A nanobody against a halobacterial rhodanese-like protein

The starting design was a nanobody that sat against a loop-rich face of its target, a rhodanese-like domain-containing protein from Halobacteria. Structures and changes in binding were all predicted, and none was measured. Residues are numbered sequentially along each chain, without an antibody numbering scheme.

Target: MNELDRTADEFLAEARERIDEVSAAEAMDRHGPDGPVFLDVRDETEVREDDVIPGAVHASRSMIEFEADPTSDYHSPAFCPDKRYICYCVVGLRSTFVTDRLREMGYDIANLAGGIEAWRDAGGPVVPYENCDREAAVTEQ

Starting nanobody: QVQLVESGGGLVQPGRSLRLSCAASGYSFEYLYMAWYRQAPGKQRELVASISPTDRTDYADSVKGRFTISRDNGKNTVYLQMNSLKPEDTAVYYCNVYGSNYWGQGTQVTVSS

This is the structural model for those sequences.
């Protein structure tokens, strides 16, 4: 019987050793116009059909390195190397990998432990995607 | 459905005071980051004051020392106390939930002799 050389849990454990994480309570204390940019890395269809953290910007995991790179033709103005970020997904698994990659690229970024579910459980505010003001985070530089 | 309703605007003479209120409904107010904006005719909308869920406040330089933002979580209401009003404070004042497109309809404040 063939085993995988590496498992998803092994990759998660390794990434977690390299990244910073914040609790939902910590993230809520920092949430605001002067705080870090919240980065939602769920799939576009998830985000459009679900709630988001107010002010969060969306970037799909599938394109993240290109959107984050100022030298790329795909660069998004939401990504600026001198800003601070808190990355999240549903429960914090996908965002662990994105946090690790963006940290390696030189970003000041932390993972939201437990994702938006932990945020909701702590009483954090959410809004529907269509009612999120994503421009506030981009223009506050 | 989220609703924000501003009240308390009016016509006042320079040097007088007004208190604006913004009543929120449809969500857990105590966790919201709330802000007041204003827009004068022909001008861009500008941030006036903001208040975090833990009562941390910030103010535009033009209103520091004259305006005070506060909240009453028991009434789901945020307030803007406006003292020493000047003609340049004349604007429509809007309440907003930070990071959202949830805005009130606005309340007119006019400061004139």
């Amino acid at each position: 019987m063939n085993e995988l050389d590496r498992t998803a849990d092994e990759f998660l454990a390794e990434a977690r050793e390299r990244i910073d994480e914040v609790s939902a309570a910590e993230a809520m204390d920092r949430h605001g116009p002067d705080g870090p940019v919240f980065l939602d890395v769920r799939d576009e269809t998830e985000v459009r059909e679900d709630d988001v953290i107010p002010g969060a910007v969306h970037a799909s995991r599938s394109m993240i390195e290109f959107e984050a790179d100022p030298t790329s033709d795909y660069h998004s103005p939401a990504f600026c190397p001198d800003k601070r970020y808190i990355c999240y997904c549903v429960v914090g698994l996908r965002s662990t990998f994105v946090t690790d990659r963006l940290r390696e690229m030189g970003y000041d970024i932390a993972n939201l432990a437990g994702g938006i579910e932990a945020w909701r459980d702590a009483g954090g505010p959410v809004v529907p995607y269509e009612n999120c003001d994503r421009e506030a985070a981009v223009t506050e530089q | 459905q989220v609703q924000l309703v501003e009240s308390g605007g009016g016509l006042v003479q320079p040097g007088r005071s007004l208190r604006l209120s913004c009543a929120a409904s449809g969500y857990s107010f105590e966790y919201l980051y709330m802000a007041w904006y204003r827009q004068a005719p022909g001008k861009q909308r500008e941030l006036v004051a903001s208040i975090s869920p833990t009562d941390r406040t910030d103010y535009a330089d033009s209103v520091k020392g004259r305006f005070t933002i506060s909240r009453d979580n028991g009434k789901n209401t945020v307030y803007l106390q406006m003292n020493s009003l000047k003609p340049e404070d004349t604007a429509v004042y809007y309440c907003n939930v930070y990071g959202s497109n949830y805005w009130g309809q606005g309340t007119q404040v006019t400061v004139s002799s």

The binder's Y33 in CDR1 and Y98 in CDR3 lay against the target's H31–G32–P33 loop. Further along CDR3, G99 made backbone hydrogen bonds with target G55 and D133, N101 did so with target N131, and Y102 rested on target V127 and N131. In CDR2, R56 reached the backbone of target D29, while D58 sat near the like-charged target D34. Each step mutated the best design so far, called the parent.

The first step, S100Q in CDR3, seemed to help predicted binding greatly. Serine had only grazed target V127 and N131–D133, whereas the longer glutamine packed against V127. The pose shifted, bringing binder Q1 onto target V126, V127 and N131 at the cost of some CDR1 and CDR2 contacts, so the gain may have owed as much to reseating as to the side chain. This variant became the parent.

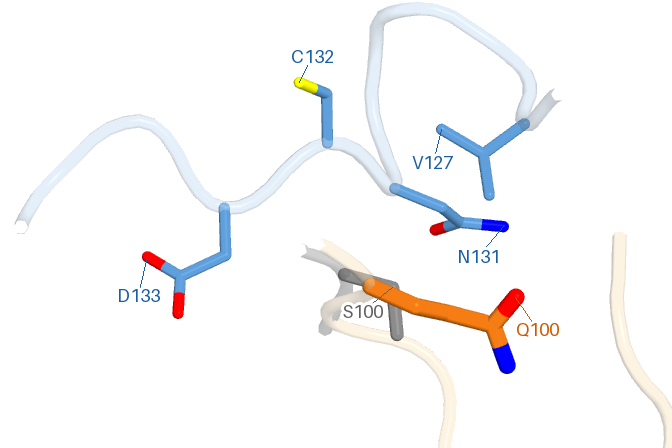
S100Q near target V127 and N131–D133, with the old side chain gray, the new one orange and target residues blue. Dashes in these pictures mark polar contacts in a single prediction; the text follows the consensus of the predictions, so the two can differ.

With P53I adopted in CDR2, the binder was predicted to hold the target more loosely. Proline had made no lasting contact. Isoleucine reached target D29, a charged and probably poor partner for a hydrocarbon side chain, and binder S28 lost its packing on target G123. The parent stayed.

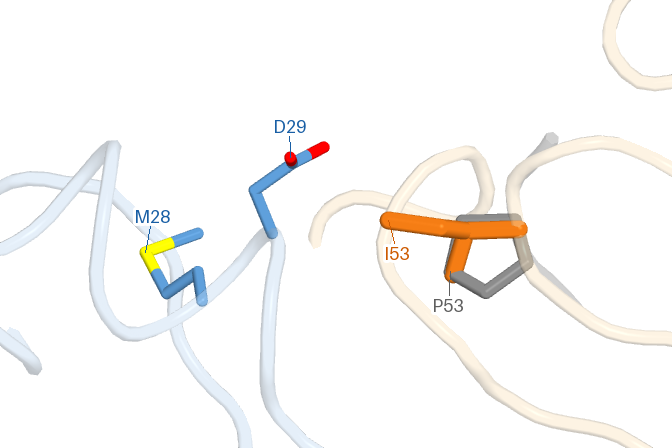
P53I beside target M28 and D29.

With D55G in CDR2 and Y98W in CDR3, the binder was expected to bind far less avidly. Neither residue at binder position 55 had a steady contact. Tryptophan kept tyrosine's hold on the target's H31–P33 loop and added G55, A136 and A137, but binder S28 again left target G123. The broader packing did not ensure a gain, and neither mutation could be blamed alone. Both were dropped.

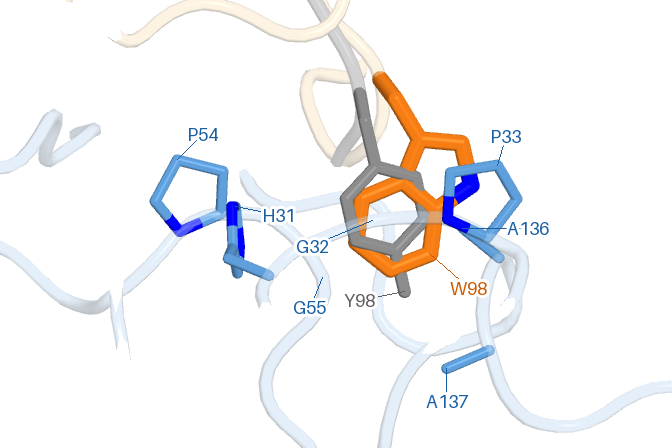
Y98W among target H31–P33, P54, G55, A136 and A137.

The next step combined Y33L, P53I, Y98W and Q100T, and predicted affinity rose above the parent's. Binder L33 touched target H31 where tyrosine had covered G32 and P33, and I53 now met the hydrophobic target M28. W98 bridged the target's H31–P33 loop and the helical A136 and A137, while T100 added target P54 to the V127 contact. The pose shifted, releasing binder Q1 from target V126–P128 and settling binder L47 and S50 on target P33. All four mutations were carried forward, with the credit shared. Two had appeared in losing variants, suggesting that their value depended on their neighbours and the pose.

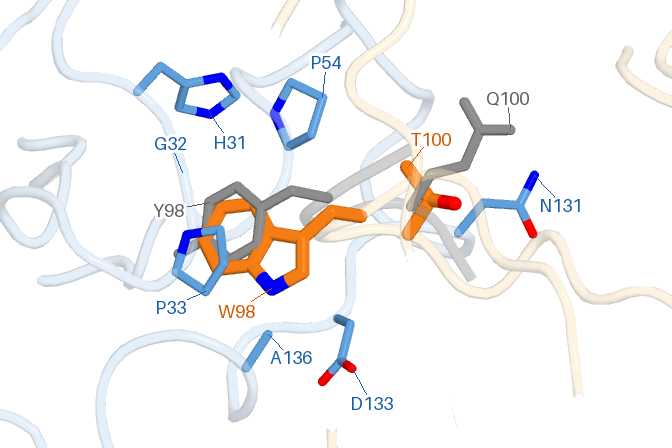
Y98W and Q100T with target H31–P33, P54, N131, D133 and A136.

Next to this new parent, the T100H variant was predicted to bind far worse. Threonine had fitted against target P54 and V127, but histidine gave no reliable pose, so its contacts could not be read. Its rigid ring may have been hard to accommodate. T100 stayed.

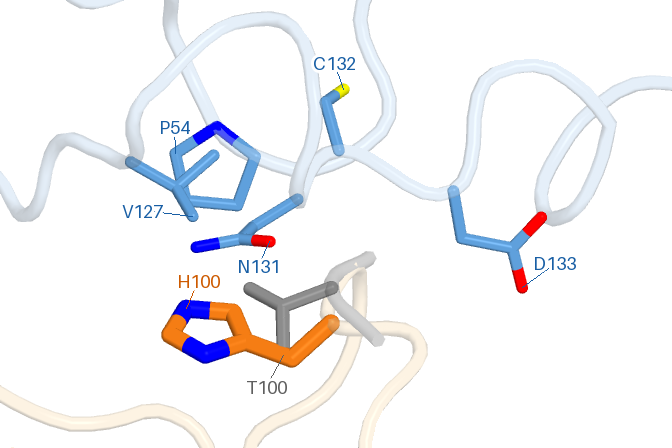
T100H near target P54, V127 and N131–D133.

Then came G99N, which badly hurt predicted binding and likewise left no trustworthy pose. Glycine's backbone had bonded to both target G55 and D133. Lacking a side chain, glycine can approach closely and adopt angles other residues resist, and either property may have mattered here. It was retained.

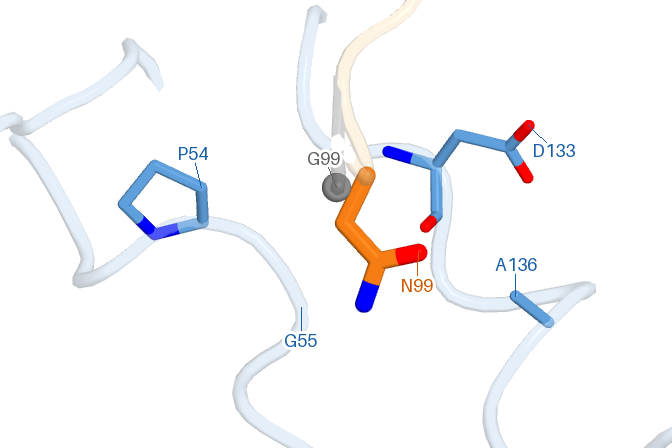
G99N near target P54, G55, D133 and A136.

T100Y seemed to do great harm to predicted binding. Tyrosine kept the packing on target P54 and V127 and added a hydrogen bond to the V126 backbone. Elsewhere, however, binder L33 lost target H31, and binder R56 lost its bond to the H31 backbone and its salt bridge with D34. Accommodating the ring may have loosened that side of the interface, and the mutation was discarded.

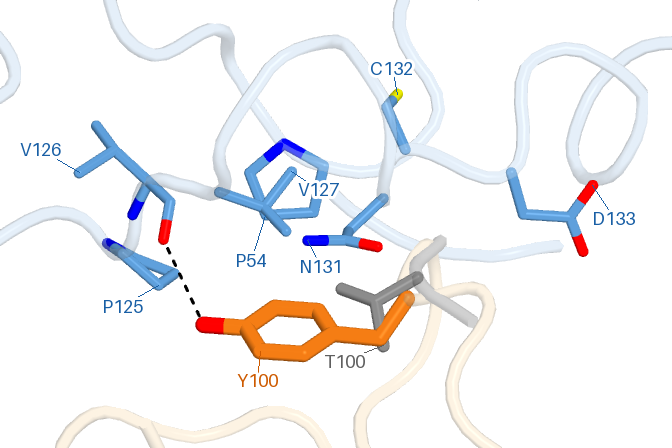
T100Y with target P54, P125–V127 and N131–D133.

Once L33F, D55G, D58S and W98Y were introduced together, the modelled binder held on much more loosely. Phenylalanine extended leucine's contact across the target's H31–P33 loop, and binder position 55 remained out of contact. S58 no longer touched target D34, and binder R56 lost its salt bridge there. Y98 bonded to the backbone of target G32 but gave up A136 and A137. That lost packing was one plausible cause among several, and the parent was kept.

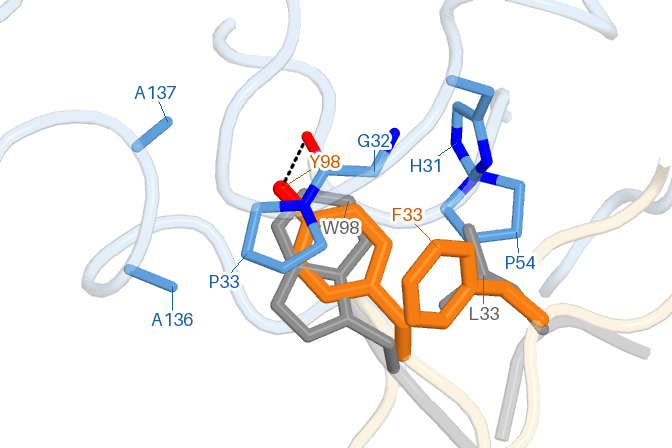
W98Y and L33F with target H31–P33, P54, A136 and A137.

With G99P and T100F, the binder was expected to bind much less avidly. Proline, which has no backbone NH to donate, replaced glycine's hydrogen bonds to target G55 and D133 with packing on P54 and G55. Phenylalanine traded target P54 for N131 while keeping V127, and the pose shifted. Either mutation could have unsettled CDR3, and neither was kept.

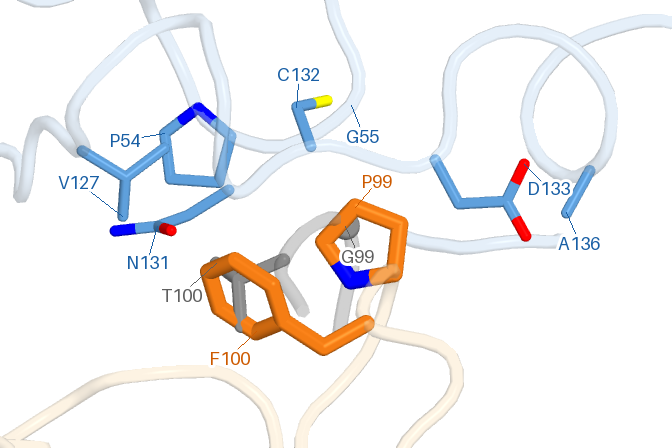
G99P and T100F near target P54, G55, V127, N131–D133 and A136.

The predicted affinity of the D58G, N101V variant stayed about level with the parent's. Valine preserved asparagine's packing and backbone hydrogen bond with target N131, as a main-chain interaction can survive a side-chain swap. Glycine removed the negative charge beside target D34 and scarcely touched it, but binder R56 lost its salt bridge to D34. These effects may have cancelled, or each been small. The parent stood.

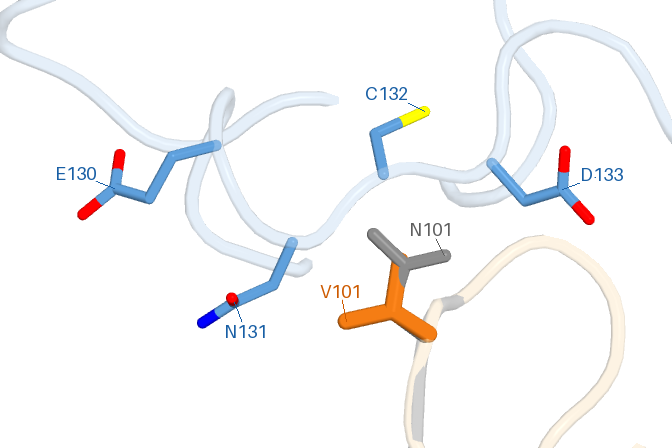
N101V alongside target E130–D133.

Next to the parent, the E30K, W98Y variant bound far worse in the prediction. Binder position 30, in CDR1, had no steady contact with either charge. Tyrosine kept the target's H31–P33 loop and A136 and bonded to the G32 backbone, but lost A137, while binder L33 and R56 lost contacts with target H31. This again hinted that the larger tryptophan suited this pose, although the charge reversal could have contributed. Both mutations were rejected.

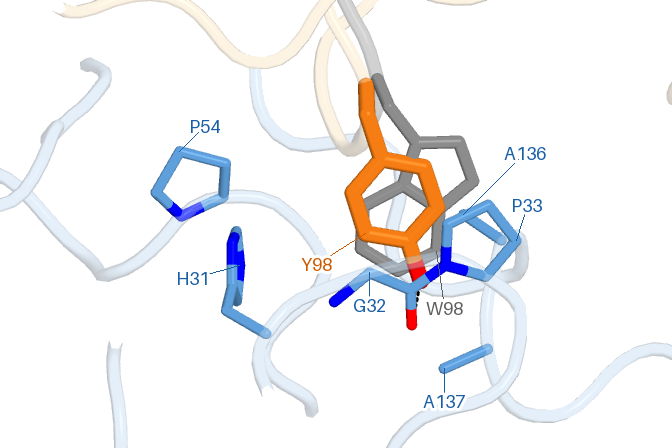
W98Y with target H31–P33, P54, A136 and A137.

Then there was T100V, which sharply weakened predicted binding. Valine is nearly threonine's shape, with a methyl replacing the hydroxyl, and it packed on the same target P54 and V127. Binder L33 and R56 again lost contacts with target H31. Bulk therefore could not explain every loss at binder position 100. Polarity may have mattered, but the local contacts did not show how. Threonine stayed.

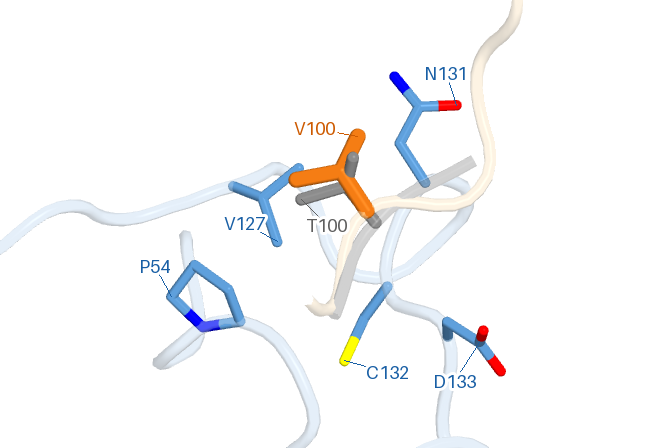
T100V near target P54, V127 and N131–D133.

The combination of D58K, W98I, G99H and T100Q seemed very damaging to predicted binding, and no dependable pose emerged. Lysine could in principle have complemented target D34, but the same step removed the binder's broad W98 ring, its backbone-bonded G99 and the T100 that lay on target P54 and V127. The causes could not be separated, and nothing was carried forward.

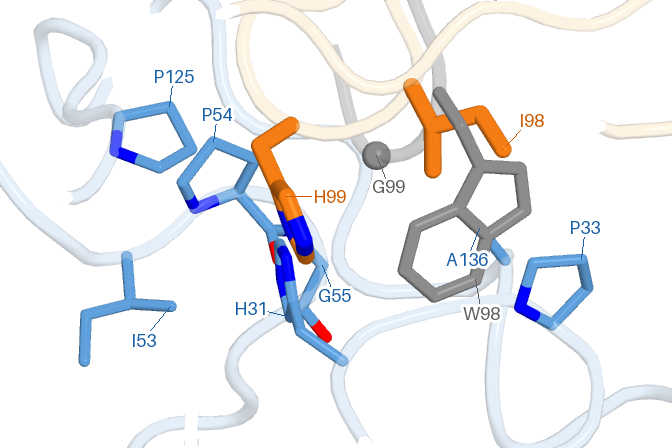
W98I and G99H laid onto the parent's pose, near target H31, P33, I53–G55, P125 and A136.

With Y31F adopted in CDR1, the binder was predicted to bind about as before. Tyrosine had packed on target G123, and phenylalanine merely brushed G123 and P125. The hydroxyl and this contact apparently contributed little, and the parent remained.

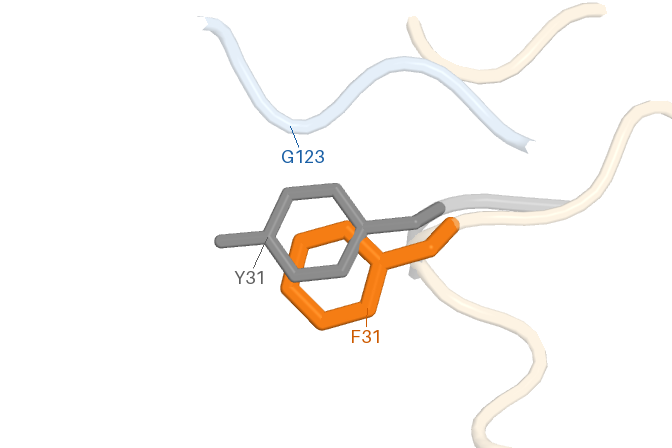
Y31F beside target G123.

With L33P and N101T, the binder was expected to bind more avidly. Proline kept leucine's contact with target H31. Threonine kept the packing and backbone pairing with target N131 and added hydrogen bonding to both its side chain and backbone. In CDR1, binder Y31 left target G123, while Y27 bonded to the target V126 backbone and F29 packed on target P125 and V126. Proline may have reshaped CDR1 while threonine secured CDR3, but neither was tested alone. Both entered the parent.

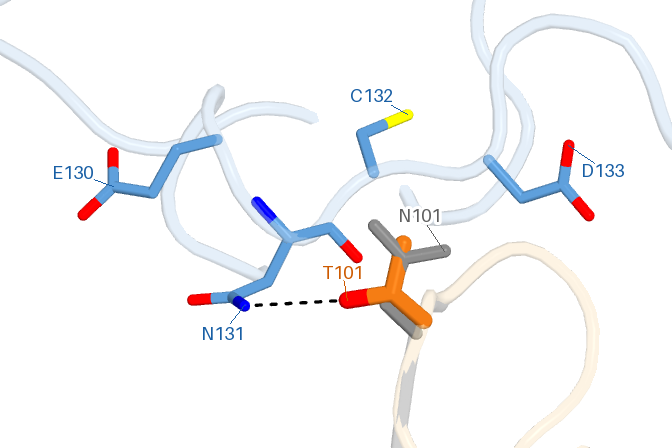
N101T alongside target E130–D133.

Predicted affinity for the G99R, Y102F variant sank far below the parent's. Arginine gained a salt bridge with target E140 and contacts with A136 and A137, and kept the backbone bond to D133, but lost the one to G55. Phenylalanine, lacking tyrosine's hydroxyl, lost the hydrogen bond to target N131 and also left V127. Binder F29 came away from target P125 and V126. The new charge pair apparently could not repay these losses, and both mutations were dropped.

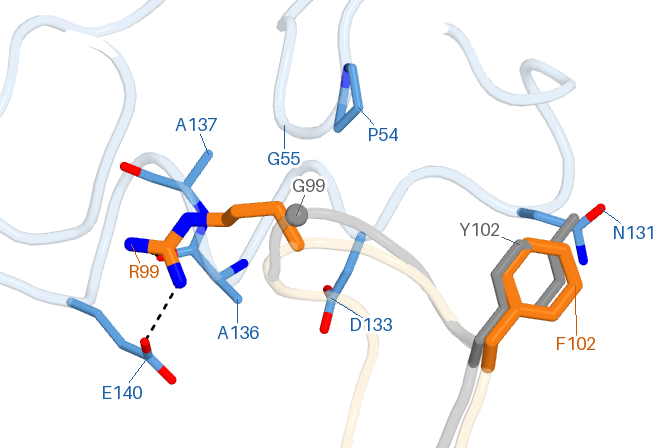
G99R and Y102F with target P54, G55, N131, D133, A136, A137 and E140.

Next to the parent, the D58N variant was predicted to bind about equally well. Asparagine still packed on target D34 without aspartate's like charge, suggesting that the repulsion had cost little. D58 stayed.

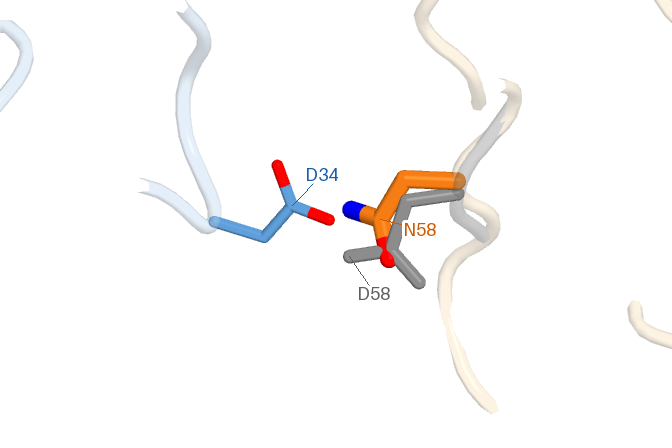
D58N beside target D34.

The best design overall carried Y33P, P53I, Y98W, S100T and N101T relative to the start. It had a confidently modelled interface and was predicted to bind far better than the starting nanobody.

Final nanobody: QVQLVESGGGLVQPGRSLRLSCAASGYSFEYLPMAWYRQAPGKQRELVASISITDRTDYADSVKGRFTISRDNGKNTVYLQMNSLKPEDTAVYYCNVWGTTYWGQGTQVTVSS

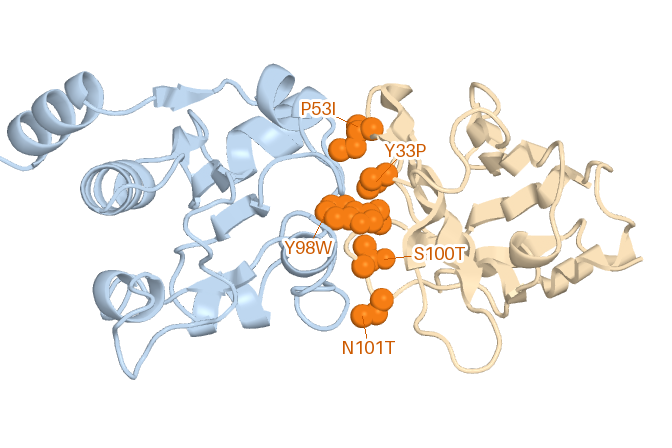
The final complex, with the target pale blue, the binder pale orange and side chains that differ from the start as orange spheres.

The predictions favor a binder anchored by CDR3 residues 98–102. They point to tryptophan at 98, spanning the target's H31–P33 loop and A136–A137 and hydrogen bonding to E140, and to glycine at 99, pairing with the target's G55 and D133 backbone. Threonine suits 100, against target P54 and V127, while threonine at 101 and tyrosine at 102 offer hydrogen bonds to target N131. Around this core, the favored design sets binder P33 and I53 against target H31, F29 on target P125 and V126, and R56 along the target's D29–H31 backbone and D34, although these contributions were not isolated.

The predictions argue against any side chain at binder position 99, against rings or valine at 100, and more tentatively against shrinking W98. Binder positions 31 and 58 appear tolerant of conservative swaps. Above all, they favor mutations that keep both CDR3 and the contacts around target H31 seated, since a new local contact often came with losses elsewhere.